Researcher: The target is a YcfL family protein from Shewanella.

Target sequence: MRKLFFILLVGLFLGGCSTNTAGILASSTGDLKIDSPAFAQKVKVDQLKMRGKSGSLEGVATVISKISTDQHLQYKFTWYDGTGFTVDDETQGWQPLTIHGKESKQVRSVAPGTNALWFEFYVREAHSN

Starting binder: QSQPSFYVLSAGMSLEERLLRAIPFMERWIEDYVRENGPNADEAFLARMRRNLAELKATYERRVRERQQ

Computed backbone of the complex, before any changes:
Amino acid sequence: MRKLFFILLVGLFLGGCSTNTAGILASSTGDLKIDSPAFAQKVKVDQLKMRGKSGSLEGVATVISKISTDQHLQYKFTWYDGTGFTVDDETQGWQPLTIHGKESKQVRSVAPGTNALWFEFYVREAHSN
Amino acid sequence: QSQPSFYVLSAGMSLEERLLRAIPFMERWIEDYVRENGPNADEAFLARMRRNLAELKATYERRVRERQQ
């Protein structure tokens, strides 16, 4: 009963569009959220990696196409500091990613500033196309 | 327009929950960094990471304390 009630409430907050509005959100801490099984049939995100590079953190995400045709995607890295605030710079917006059938591509982000500790990676279909 | 509905699912996790997940991740990451780099570890970077982890823990503890009031 409680789980079913919670699911219904979450559905109401997410409500509205029943079309493909979904993507994949992954966290460097290991959590993964998939909003739509349909998108997950076309794209997989490999486990995220975080590395120390030249005195900074670098995040790496691997995006894998599961279908045979081209896809126009967009992705975003969001970095977080120890207070739980995002550490964004002006250039950390949505980035385009064209991926060919069955292709695997790595994308990278160097953490802005010195206070970032972990990141989240979001990939979705590019809606402007 | 972007897709705010997917971002809402991601934001459904509270700040406290995000901090709680990040603490053991960063502890493990720092341990792995030290193990993998040994004497070649960047000491200034490592000191900064440890300070940032301490701030993360302090933030989490403060938020838990505030919710109990």

Modeller: All structures and outcomes here are computed predictions, not measurements, and real binding may differ.

Researcher: Suppose someone swaps in F to L at position 6 and F to E at position 25 of the binder. Is that an upgrade?

Modeller: No, a predicted downgrade, so the starting design remains the incumbent. The binder shifts, and loop position 6 trades packing around the target's I24 and Y122 for a backbone hydrogen bond to L32. In the first helix, F25 lies against the target's S28, T29, M50 and W118, whereas E25 keeps only T29. A charge probably suits that partly greasy patch poorly, though either mutation could contribute.

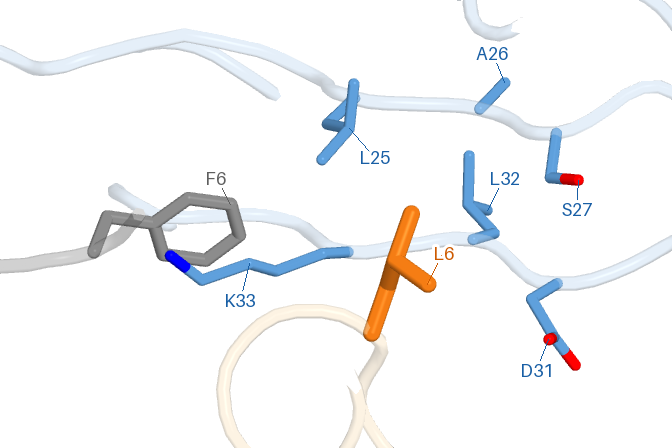
F to L at position 6 near the target's L25, D31 and L32, with the old side chain gray, the new one orange and target residues blue. Dashes in these pictures mark polar contacts in a single prediction; some don't hold up in repeat predictions, and the text doesn't count them.

Researcher: Should I prioritize Q to G at position 3 when choosing which binders to make?

Modeller: No particular reason; predicted binding is about unchanged. The pose moves, but neither residue has a lasting hold on the target from this terminal loop. The incumbent stays.

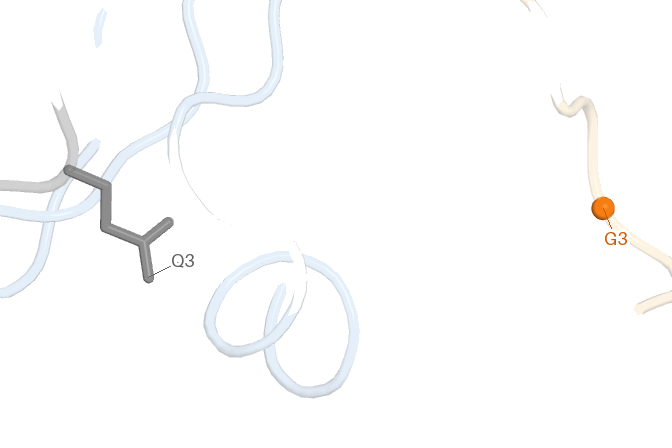
Q to G at position 3, with no target residue close enough to show.

Researcher: Tell me whether F to P at position 6 leaves binding better or worse than the incumbent's.

Modeller: Better, as modelled, and this mutant becomes the incumbent. The binder repositions, and proline gives up the phenylalanine's packing on the target's A22, G23, I24, D35 and Y122 without steady replacements. Those contacts don't explain the gain; proline's restricted backbone may favor a more useful loop shape.

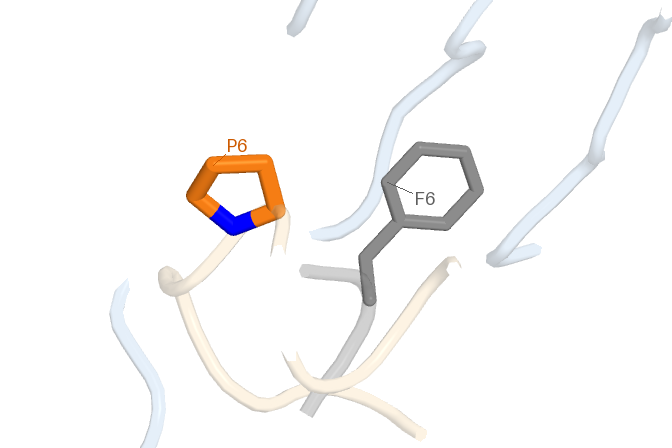
F to P at position 6, with no target residue close enough to show.

Researcher: Does M to L at position 13, with R to I at position 18, strengthen or weaken the complex?

Modeller: It weakens it greatly in the prediction. The binder's loop residue M13 only grazes the target's D31, but R18, in the first helix, hydrogen-bonds to the target's Y80 and forms a salt bridge with E120. Isoleucine can do neither and rests on W118 instead. Losing those polar links is the likelier cause, and new packing between binder P4 and target F85 doesn't compensate.

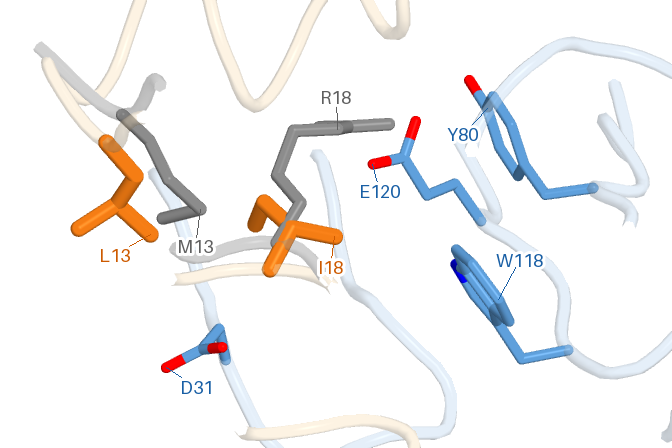
M to L at position 13 and R to I at position 18, with the target's D31, Y80, W118 and E120.

Researcher: Would M to S at position 13 plus N to R at position 52 be an upgrade?

Modeller: No, a large predicted downgrade. Position 13 loses only a faint contact. In the second helix, N52 hydrogen-bonds to the backbone of the target's T114, whereas arginine bonds to N115. The binder shifts, and its T59 loses hold of the target's G82 and T83. The longer side chain may be displacing the helix.

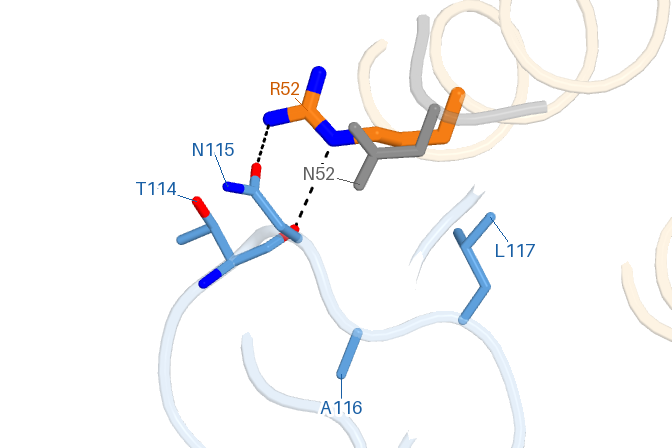
N to R at position 52, beside the target's T114, N115 and L117.

Researcher: Should I prioritize A to Q at position 22 with N to H at position 52?

Modeller: No, deprioritize it; predicted binding falls sharply. Q22, in the first helix, still meets the target's W118, and H52 keeps the bond to T114 while losing packing on N115. But the pose changes, and the binder's R18 loses its links to Y80 and E120. Both replacements are bulkier, so crowding at either site is plausible.

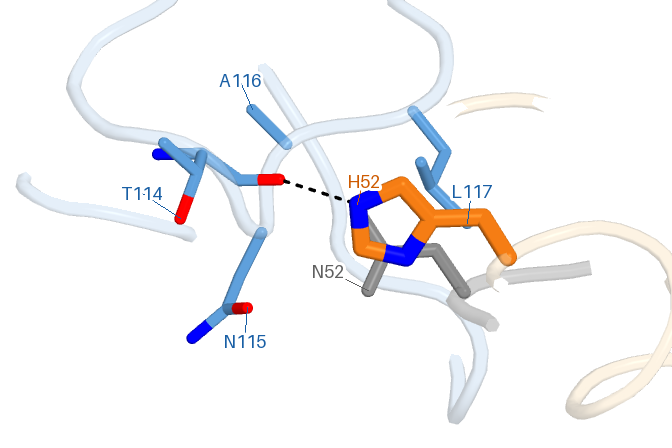
N to H at position 52, beside the target's T114, N115 and L117.

Researcher: Does F to W at position 25 leave binding better or worse?

Modeller: Worse, by prediction. Tryptophan adds a hydrogen bond to the target's S28 backbone but loses W118, and the shifted binder's L15 leaves the target's G84. Phenylalanine seems to fit a space that the larger ring cannot occupy in the same way.

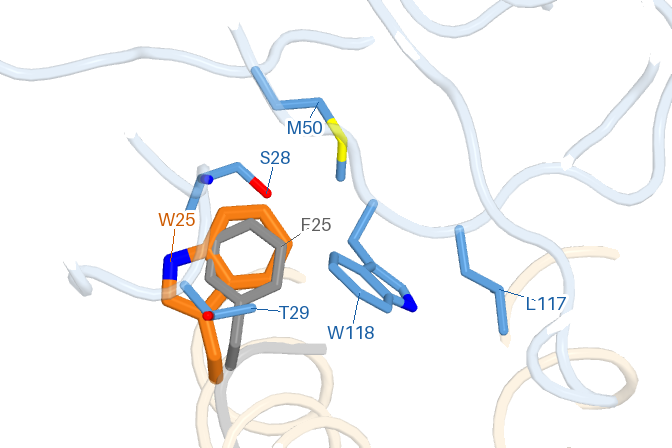
F to W at position 25, among the target's S28, T29, M50 and W118.

Researcher: Do S to N at position 2 and W to F at position 29 strengthen or weaken the complex?

Modeller: They are expected to weaken it. The binder's N2 gains a loop hydrogen bond to the target's H127. However, W29, in the first helix, bonds to the target's M50 backbone and covers M50, R51, G52 and L57. Phenylalanine lacks the ring NH and loses both that bond and G52, which probably matters more. The binder's R18 also lets go of Y80.

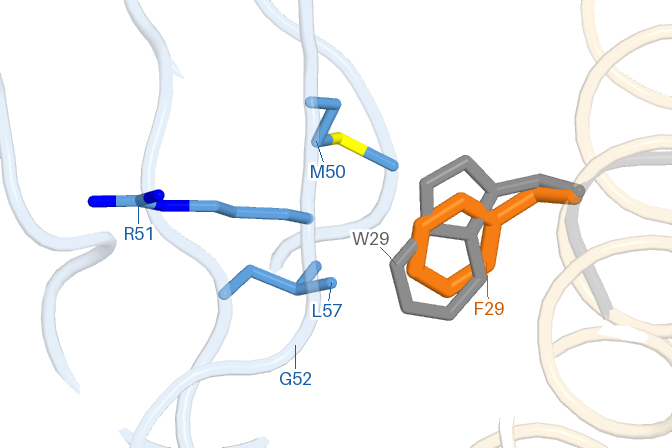
W to F at position 29, against the target's M50, R51, G52 and L57.

Researcher: Suppose F to T at position 25 and E to Y at position 55 go in together. An upgrade?

Modeller: No, a steep downgrade in the model. Small T25 retains only the target's T29, while position 55, in the second helix, stays marginal. The binder's W29 moves toward the target's S28, W118 and F119, losing its bond to M50. That suggests F25 both fills its own site and helps hold W29 in place.

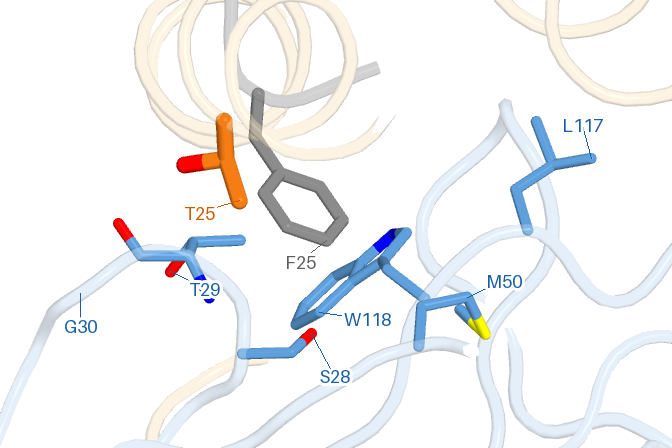
F to T at position 25, near the target's S28, T29, M50 and W118.

Researcher: Now that the incumbent carries P6, should I prioritize Q to G at position 3?

Modeller: No particular reason; computed binding is much the same. Neither residue settles against the target, and the mutation isn't kept.

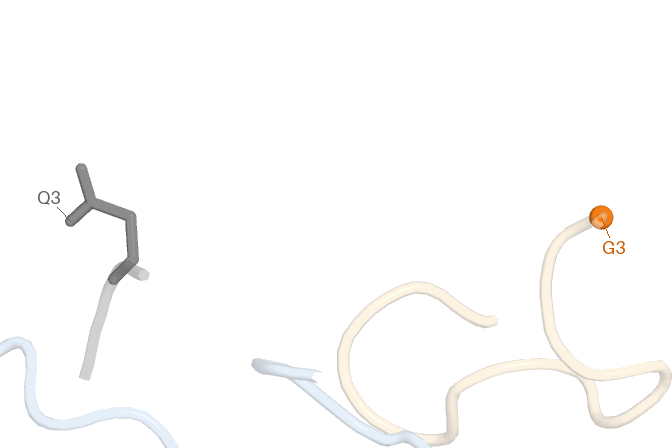
Q to G at position 3, with no target residue near enough to draw.

Researcher: Tell me whether R to D at position 48 makes binding better or worse.

Modeller: Far worse, as predicted. From the second helix, R48 hydrogen-bonds to the backbones of the target's G55 and T114. Aspartate only brushes T114, and the pose shifts. Arginine's reach and hydrogen-bond donors suit backbone carbonyls; a short, acidic side chain offers neither.

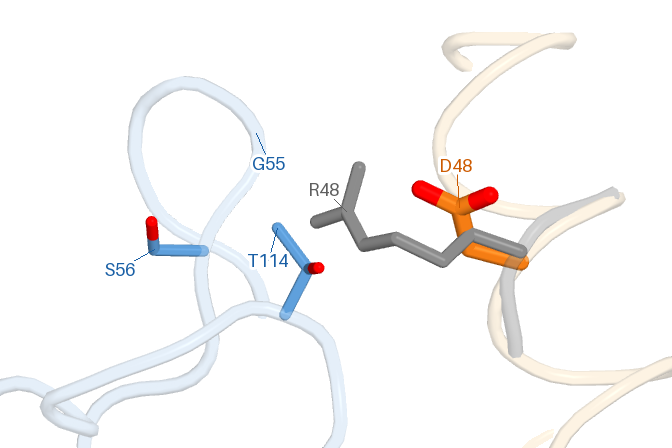
R to D at position 48, near the target's G55, S56 and T114.

Researcher: Does E to A at position 55, with T to S at position 59, strengthen or weaken the complex?

Modeller: Neither, in the model, so the incumbent stays. The binder's E55 is peripheral, and serine's hydroxyl preserves the second helix's bond to the target's G82 backbone, though packing on T83 goes. The pose shifts, with binder P6 and Y7 gaining contacts and R18 losing its bond to Y80, so small effects may cancel.

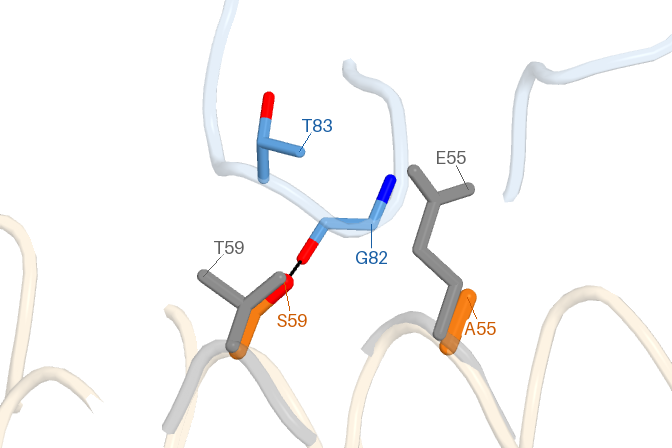
E to A at position 55 and T to S at position 59, beside the target's G82 and T83.

Researcher: Would S to R at position 5 plus A to F at position 11 be an upgrade?

Modeller: Yes, a predicted upgrade, and the new incumbent. Neither original loop residue touches the target steadily, nor does R5. F11, however, lies across the target's strand residues L25, A26, S27, D31, L32, K33 and E120, and the repositioned binder's S10 gains a backbone hydrogen bond to K33. A flat ring plausibly anchors the loop there, although the mutations arrive together.

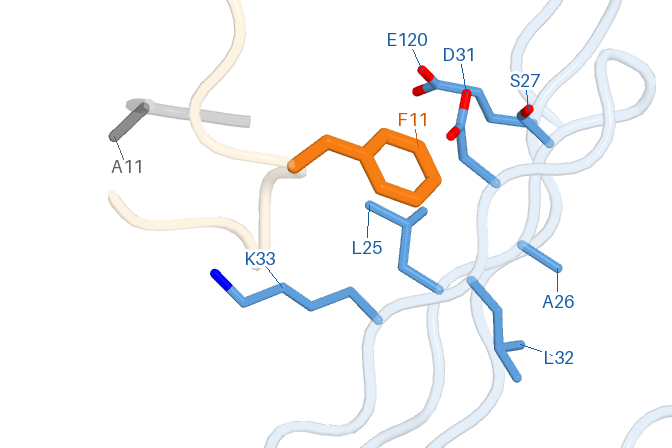
A to F at position 11, among the target's L25, A26, S27, D31, L32, K33 and E120.

Researcher: Should I prioritize S to P at position 2 with L to R at position 56?

Modeller: No, deprioritize it; expected binding drops a long way. Position 2 stays clear of the target. In the second helix, L56 packs on the target's G82 and L117. Arginine keeps both, adding W118 and a bond to D81's backbone, but the binder shifts, T59 loses G82 and T83, and R18 loses Y80. A long, charged side chain may disrupt a site that leucine fills neatly.

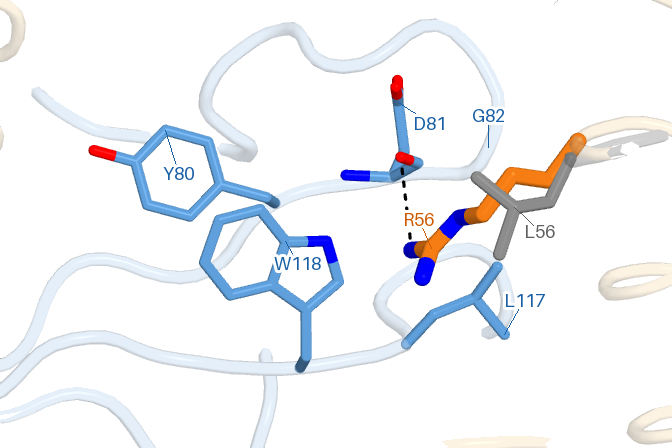
L to R at position 56, near the target's D81, G82, L117 and W118.

Researcher: Does F to G at position 11 leave binding better or worse than the incumbent's?

Modeller: Much worse, by prediction. All the ring's packing disappears, along with binder S10's bond to the target's K33, L9's contact with Y122 and L15's with G84. This single mutation supports F11 as the loop's anchor, though glycine's flexibility may add to the loss.

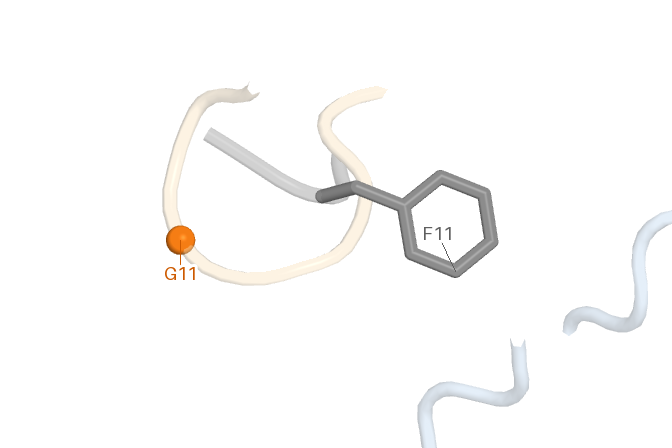
F to G at position 11, with no target residue close enough to show.

Researcher: Do L to E at position 15 and M to R at position 26 strengthen or weaken the complex?

Modeller: They weaken it severely in the prediction, which finds no reliable placement for this mutant. In the incumbent's first helix, L15 rests on the target's G84, and M26 on M50 and L117. Charges probably suit this nonpolar packing badly, but the two effects can't be separated.

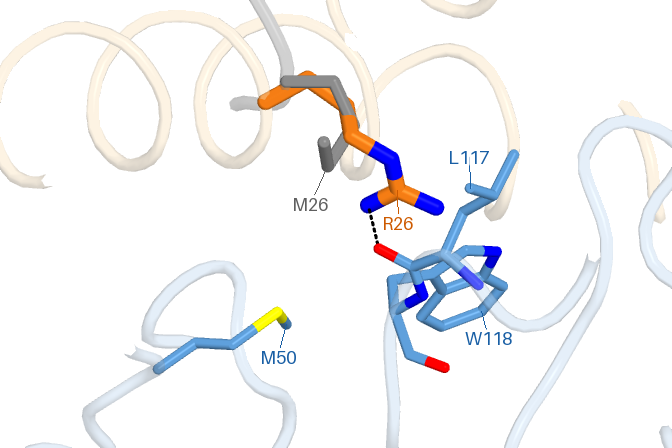
M to R at position 26, with the target's M50, L117 and W118.

Researcher: Suppose someone swaps in Q to G at position 3 and M to V at position 26. An upgrade?

Modeller: Yes, a predicted upgrade, and it becomes the incumbent. G3 has no steady contact. V26 gives up the target's M50 but keeps L117, which the binder's M49 now reaches too. The smaller hydrophobic side chain may let the helices pack more snugly there. Since G3 alone makes little difference in earlier backgrounds, valine is the likelier contributor.

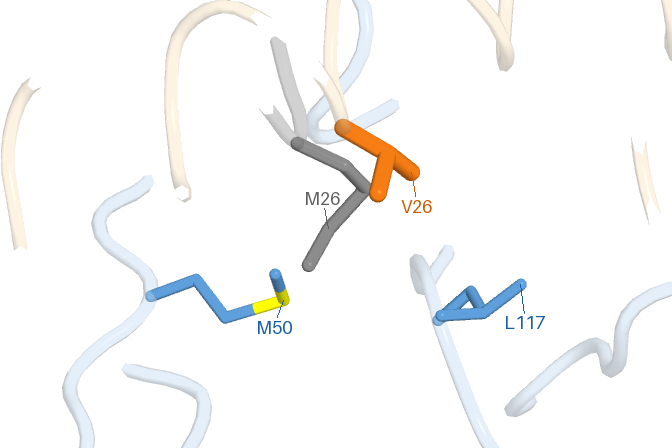
M to V at position 26, beside the target's M50 and L117.

Researcher: Which design is best overall?

Modeller: That mutant, which is predicted to bind far better than the start, with a confidently modelled interface. It carries G3, R5, P6, F11 and V26.

Final binder: QSGPRPYVLSFGMSLEERLLRAIPFVERWIEDYVRENGPNADEAFLARMRRNLAELKATYERRVRERQQ

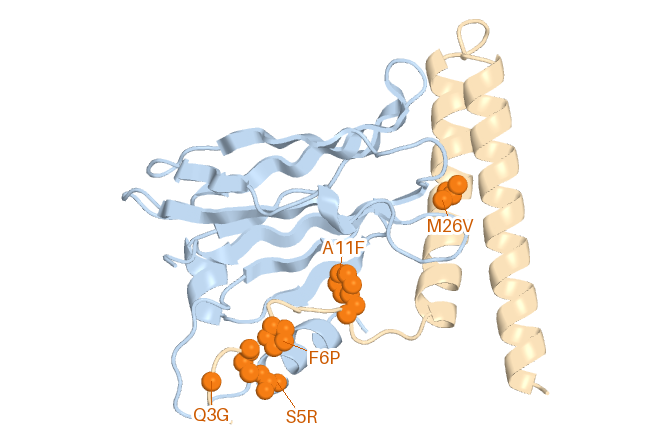
The final complex, with the target pale blue, the binder pale orange and side chains that differ from the start as orange spheres.

Researcher: What does this target want from a binder?

Modeller: The predictions favor an anchored loop and two closely fitted helices. In the loop, they favor proline at 6 and phenylalanine at 11, covering the target's strands around L25 and L32. In the first helix, they favor F25 against the target's M50 and W118, W29 bonded to M50's backbone, and a compact hydrophobic residue at 26. V26, M49 and L56 then surround the target's L117.

The favored polar contacts come from the binder's R48 and N52 and a hydroxyl at 59, all reaching the target's backbone. R18 also looks worth keeping, though its final partner is the target's G84 backbone.

The predictions argue against removing the ring at 11, resizing those at 25 and 29, or putting an acid at 48. Mutants with charges at 15, 25, 26 or 56, or more bulk at 22 or 52, also fare poorly, though that evidence comes from paired mutations. An extra hydrogen bond is not expected to help if it unseats the surrounding packing.